A lone cysteine, set in a loop between helices, marks one side of the binding site on the target, a DUF507 family protein from a Pseudomonadota bacterium. Beside it lies a largely hydrophobic helical surface.

Target sequence: MKFSEDRIRHISHLIFDDLKKKSCIEMTNEAAVLNDIKRMLFNYFKVEDQVDDFVRQKIRSYSRMIAEGSREWDVMYDKLFQEEMTKKGFSS

Starting binder sequence: SPEKEYFSVYEKLARENGFSEEALPVVIAAILAAVHPSVEVNLERVKESFPGAPEEAFELLEKVLEKRAQ

In silico complex, binder last:
Amino acid sequence: MKFSEDRIRHISHLIFDDLKKKSCIEMTNEAAVLNDIKRMLFNYFKVEDQVDDFVRQKIRSYSRMIAEGSREWDVMYDKLFQEEMTKKGFSS
Amino acid sequence: SPEKEYFSVYEKLARENGFSEEALPVVIAAILAAVHPSVEVNLERVKESFPGAPEEAFELLEKVLEKRAQ
């Protein structure tokens, strides 16, 4: 996972606190809202990480001649990443 | 699910624009407005607070808030 669980919790708190401090949101149950932000960010980053690993393995299986970081690799990665994220429901 | 649908908007914006740090709070606000009826989101304050977010993020939030007002 690109971000540790502790890092994701930290980002969740930063977003929540920033939205409150800047008067962007008002709510009656702060704990429930913060917990929901944590849950949604954990789910998103976990899925993103799983998809990244899957796509990298898939490109390697297609050809050993496509160098990671090349233009060809980047184009293929972006296409496959978007396709796999869609299969997991992140492009409705 | 609004959560997954709206994160797809964030992912596209992050890929295309490089302003993902400001787009994420705006998308989170849109999700909260969609799934938590008791959460009130002030659109004008969001725009003032995250001016670097792409317009598509604000349009998403506007649509959610408009739907709630019905």

The binder's first two helices covered that surface, while a loop and its third helix ran alongside the target's Cys24. Nothing was measured at the bench: the structures and all effects on binding were computed. Each mutant was compared with the template, the best design up to that point.

Arg45Lys was predicted to bind about as well as the starting design, which remained the template. In the binder's third helix, arginine had hydrogen-bonded to the backbone of target Lys22 and rested against Ser23 and Cys24. Lysine kept only the packing, suggesting that the bond was dispensable.

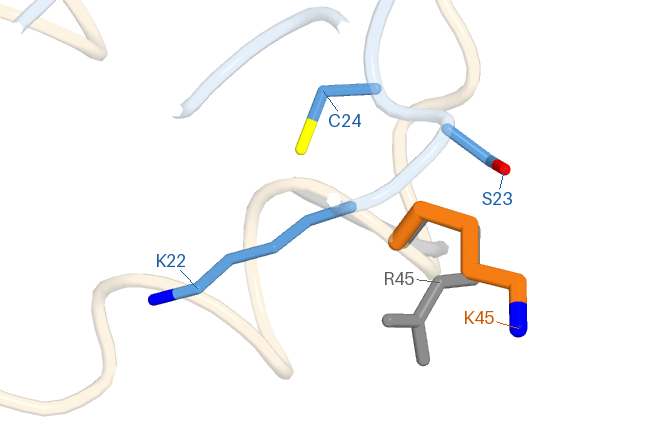
Arg45Lys beside target Lys22, Ser23 and Cys24, with the old side chain gray, the new one orange and the target's residues blue. The close-ups each come from a single predicted structure, whose polar contacts are dashed; a bond that most other predictions lack is treated as absent in the text.

The calculation disfavored Leu24Phe, in the second helix, and it was dropped. Leucine had touched target Ile15 and Leu41; the ring kept Ile15 but traded Leu41 for Phe45. Nearby, binder Pro25 lost target Ile15 and binder Ile28 lost target Met40 and Leu41, so the extra bulk probably disturbed the helix's fit.

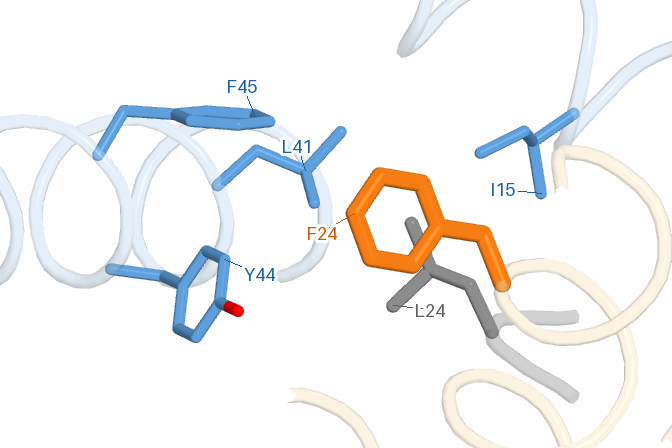
Leu24Phe with target Ile15, Leu41, Tyr44 and Phe45.

Phe7Gln was expected to hurt badly and was discarded. From the first helix, phenylalanine had nestled among target Met40, Leu41, Tyr44 and Phe90, whereas glutamine only grazed Asn43. Binder Glu3 and Lys4 lost contacts too. A polar amide was presumably a poor match for so greasy a patch.

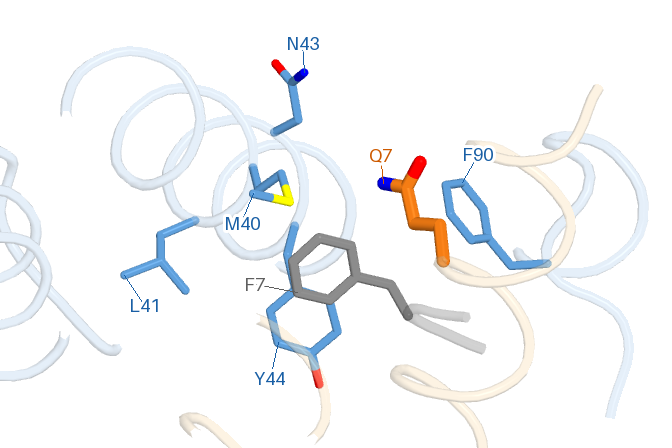
Phe7Gln with target Met40, Leu41, Asn43, Tyr44 and Phe90.

With Leu32Phe, the binder was predicted to bind far worse, and leucine stayed. This second-helix residue had lain against target Val33 and Ile37. The mutant could not be placed reliably, so crowding by the larger, rigid ring is only a plausible guess.

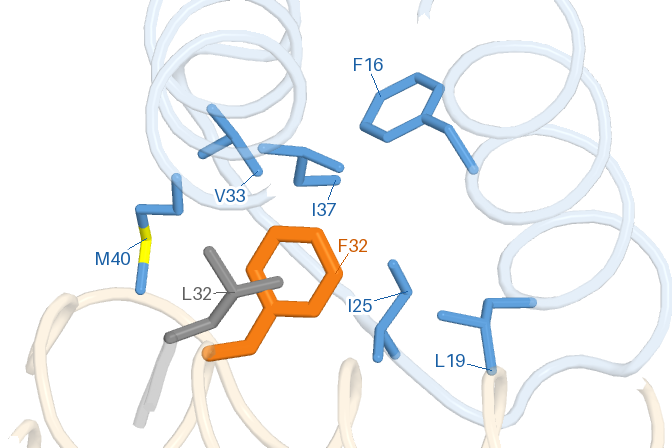
Leu32Phe with target Phe16, Leu19, Ile25, Val33, Ile37 and Met40.

Phe50Tyr made no real difference to predicted binding and was not kept. In the loop after the third helix, phenylalanine had leaned on target Asp18 and Leu19. Tyrosine retained Leu19 and hydrogen-bonded to Asp18. Elsewhere, binder Arg15 reached target Phe81 while binder Ile28 lost target Met40, and the changes may have canceled out.

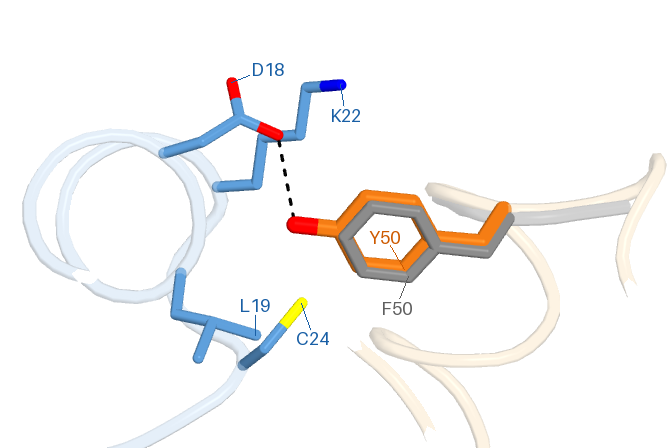
Phe50Tyr with target Asp18, Leu19, Lys22 and Cys24.

The calculation was indifferent to Glu40Leu, so the template stood. This binder loop position made a backbone-to-backbone hydrogen bond with target Glu26, which leucine preserved. Binder Arg45 lost its bond to target Lys22, again at no evident cost.

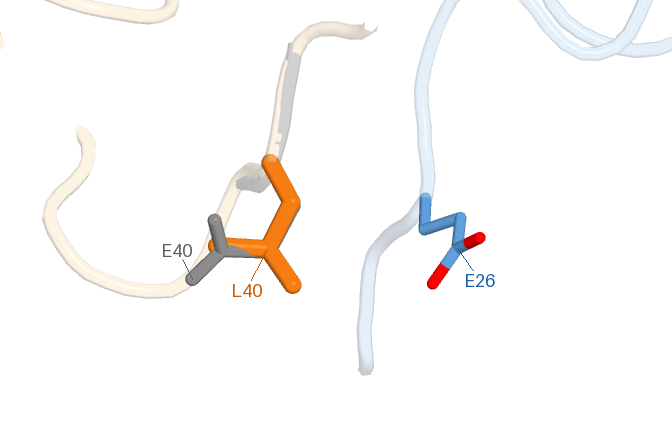
Glu40Leu beside target Glu26.

Asn42Leu, in the same loop, was strongly disfavored and set aside. Asparagine had paired its backbone with that of target Cys24, and the mutant gave no trustworthy binding mode. Leucine can make the same backbone bond in principle, so the asparagine side chain may have been shaping the loop.

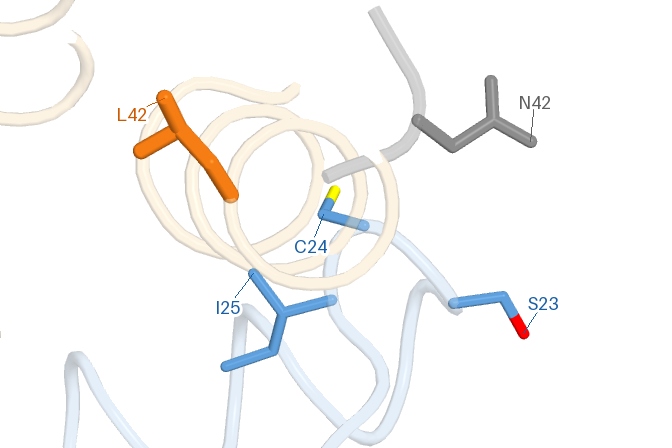
Asn42Leu, superimposed on the template's pose, with target Ser23, Cys24 and Ile25.

Phe7Trp was expected neither to help nor to hurt, and phenylalanine was retained. The indole met the same target residues, Met40, Leu41, Tyr44 and Phe90, although binder Ile28 slipped off target Met40. The patch apparently accepted a larger aromatic without rewarding it.

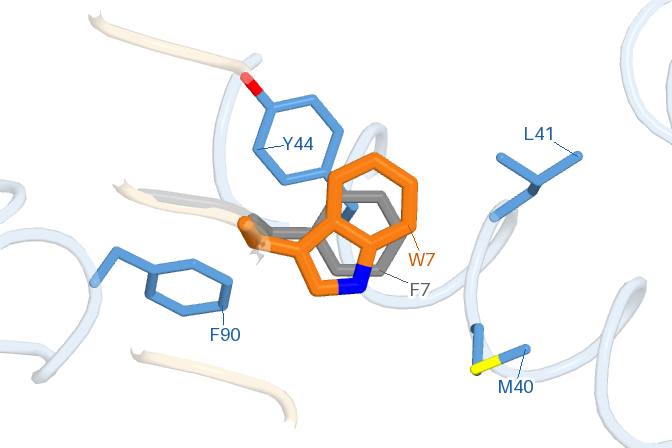
Phe7Trp with target Met40, Leu41, Tyr44 and Phe90.

Asn42Val was predicted to bind much worse and was rejected. As with leucine, the model found no dependable arrangement to replace the one paired with target Cys24. Asparagine often stabilizes turns and helix starts through side-chain hydrogen bonds, which neither aliphatic residue can make, and that could account for both results.

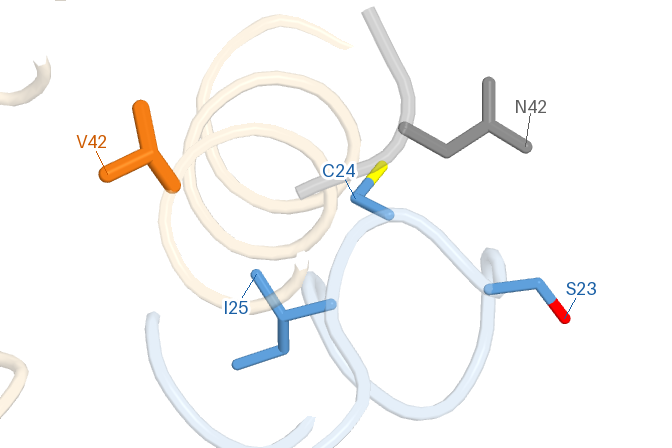
Asn42Val, overlaid on the template's pose, with target Ser23, Cys24 and Ile25.

For Phe7Met the prediction was essentially unchanged, as was the template. Methionine held target Tyr44 and Phe90 but gave up Met40 and Leu41, and binder His36 lost its packing against target Asp36. Taken with glutamine and tryptophan, this suggested that the position needed a sizable hydrophobic side chain, though not necessarily a ring.

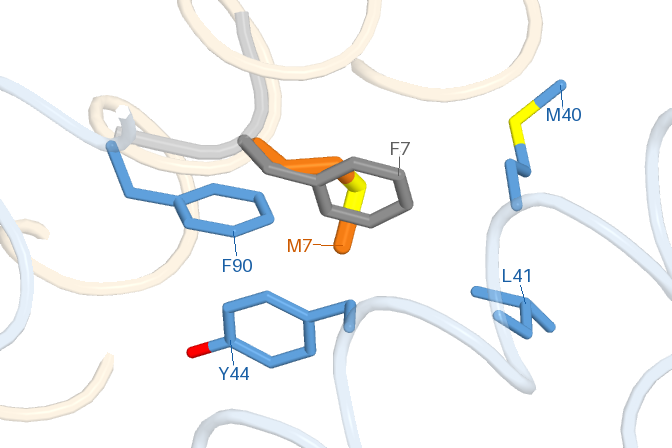
Phe7Met with target Met40, Leu41, Tyr44 and Phe90.

Glu40His was favored by the calculation and became the template. Histidine made the same backbone bond to target Glu26 as glutamate had. Farther off, binder Ser8 moved its hydrogen bonding from the backbone of target Phe90 and Ser91 to that of Ser92, and binder His36 stopped packing against target Asp36. These contacts do not explain the gain. Nor does removing a negative charge near Glu26, since leucine had done that too.

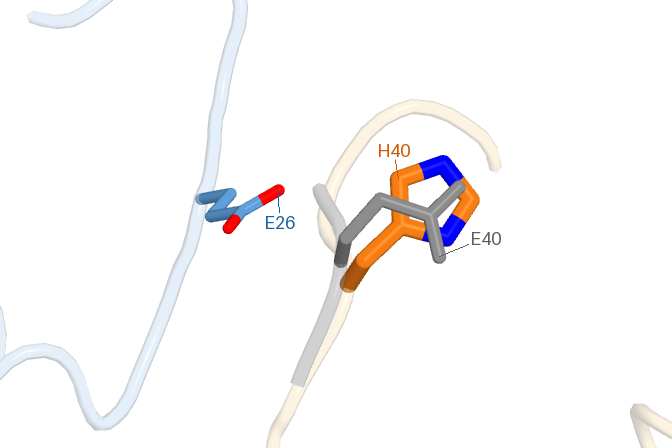
Glu40His beside target Glu26.

Pro25Ala, added to that template, was predicted to bind better and was carried forward with Glu40His. Like proline, alanine touched target Ile15, but binder Phe19 now reached target Phe3, and binder Glu21 reached target Leu14 while approaching the like-charged Asp18. Alanine restores a backbone amide hydrogen and suits helices, so it may have let the start of the second helix settle against the target.

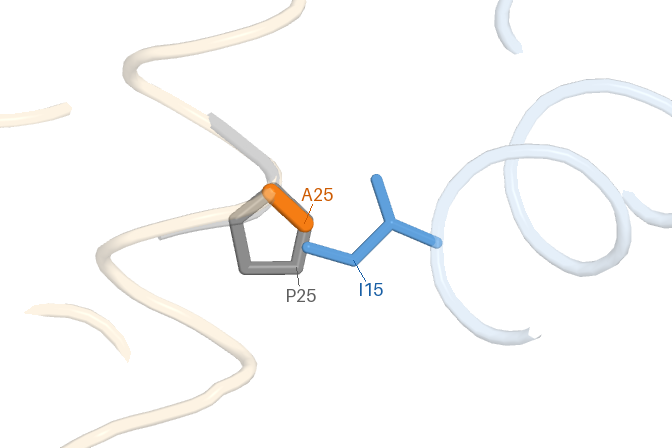
Pro25Ala beside target Ile15.

The calculation strongly disfavored Val46Asp, and it went no further. Valine, in the third helix, had sat against target Cys24; with aspartate, the placement of the binder became uncertain. Forcing a carboxylate into a nonpolar contact was the likely cost.

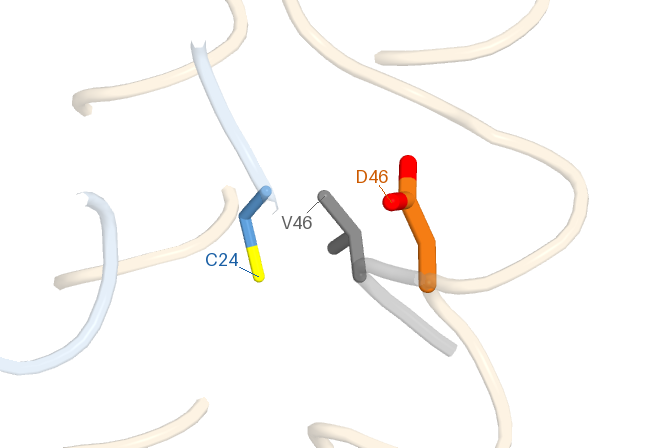
Val46Asp, laid over the template's pose, with target Cys24.

Glu21Lys left predicted binding about where it was and was not adopted. Both side chains lay along target Leu14 and Ile15, and lysine turned the like-charge approach to Asp18 into a salt bridge. Exposed ion pairs often yield little because water competes for them, which may have been the case here.

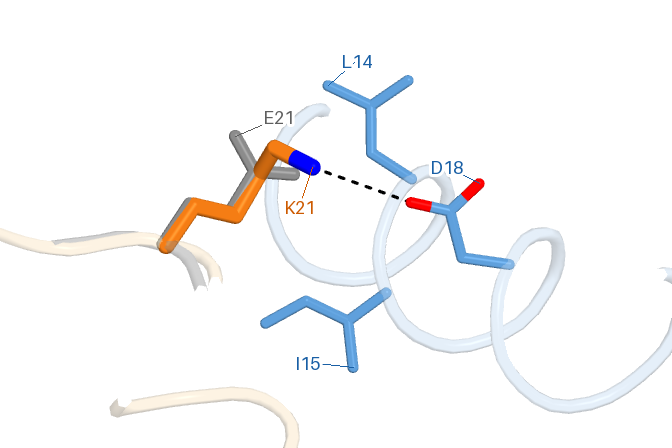
Glu21Lys with target Leu14, Ile15 and Asp18.

His36Gln was predicted to bind much like the template, which kept its histidine. Either loop residue hydrogen-bonded to target Asp36, so an amide seemed an adequate substitute for the imidazole.

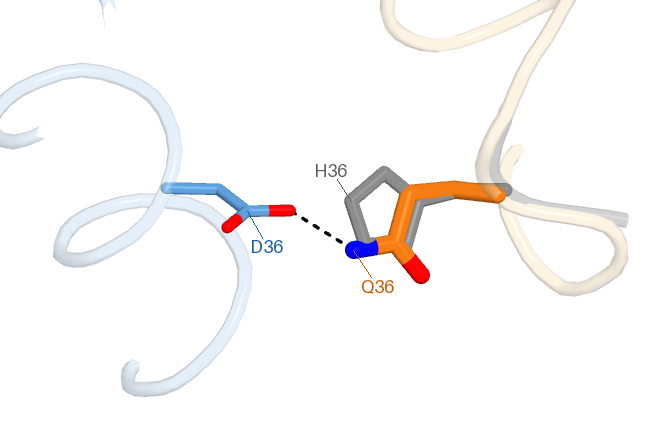
His36Gln beside target Asp36.

Glu5Gln, in the first helix, had no appreciable effect in the calculation and was left out. Glutamate had rested against target Ser92, while glutamine just brushed Ser91 and Ser92. This contact with the very end of the target chain probably contributed little.

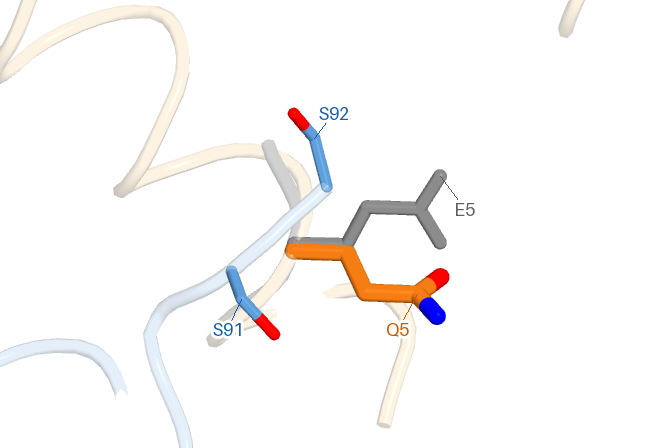
Glu5Gln with target Ser91 and Ser92.

The best design was therefore Pro25Ala/Glu40His, predicted to bind far better than the starting design, with a confidently modelled interface.

Final binder sequence: SPEKEYFSVYEKLARENGFSEEALAVVIAAILAAVHPSVHVNLERVKESFPGAPEEAFELLEKVLEKRAQ

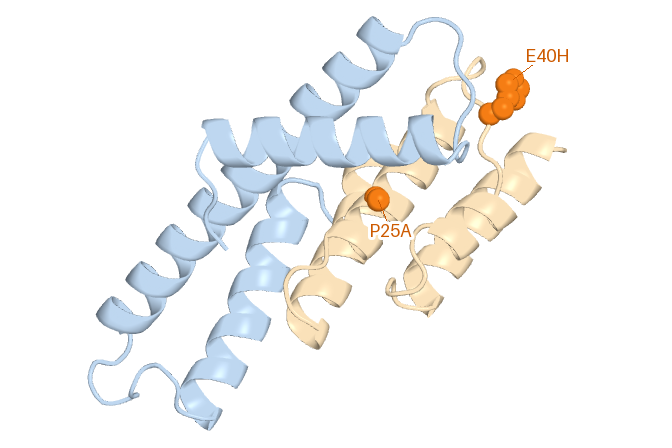
The final complex, with the target pale blue, the binder pale orange and the side chains that differ from the start as orange spheres.

For this target, the predictions favor a well-fitted hydrophobic face. Binder position 7 needs a sizable nonpolar side chain for the patch around target Tyr44 and Phe90, with phenylalanine, tryptophan and methionine all serving. In the second helix, leucine is preferred to phenylalanine at 24, opposite target Ile15 and Leu41, and at 32, opposite target Val33 and Ile37. Binder Ile28 lies between them, though it was never varied, and alanine is favored over proline at binder position 25.

Along the target's cysteine loop, the predictions favor keeping the backbone pairing with Cys24 and Glu26, with histidine at binder position 40, asparagine at 42 and a nonpolar residue such as valine at 46. Binder positions 5, 21, 36, 45 and 50 tolerated the substitutions tried, and an added salt bridge or hydrogen bond there brought no predicted gain. The changes to avoid are a polar amide at binder position 7, bulky rings at 24 or 32, aliphatic residues at 42 and a negative charge at 46.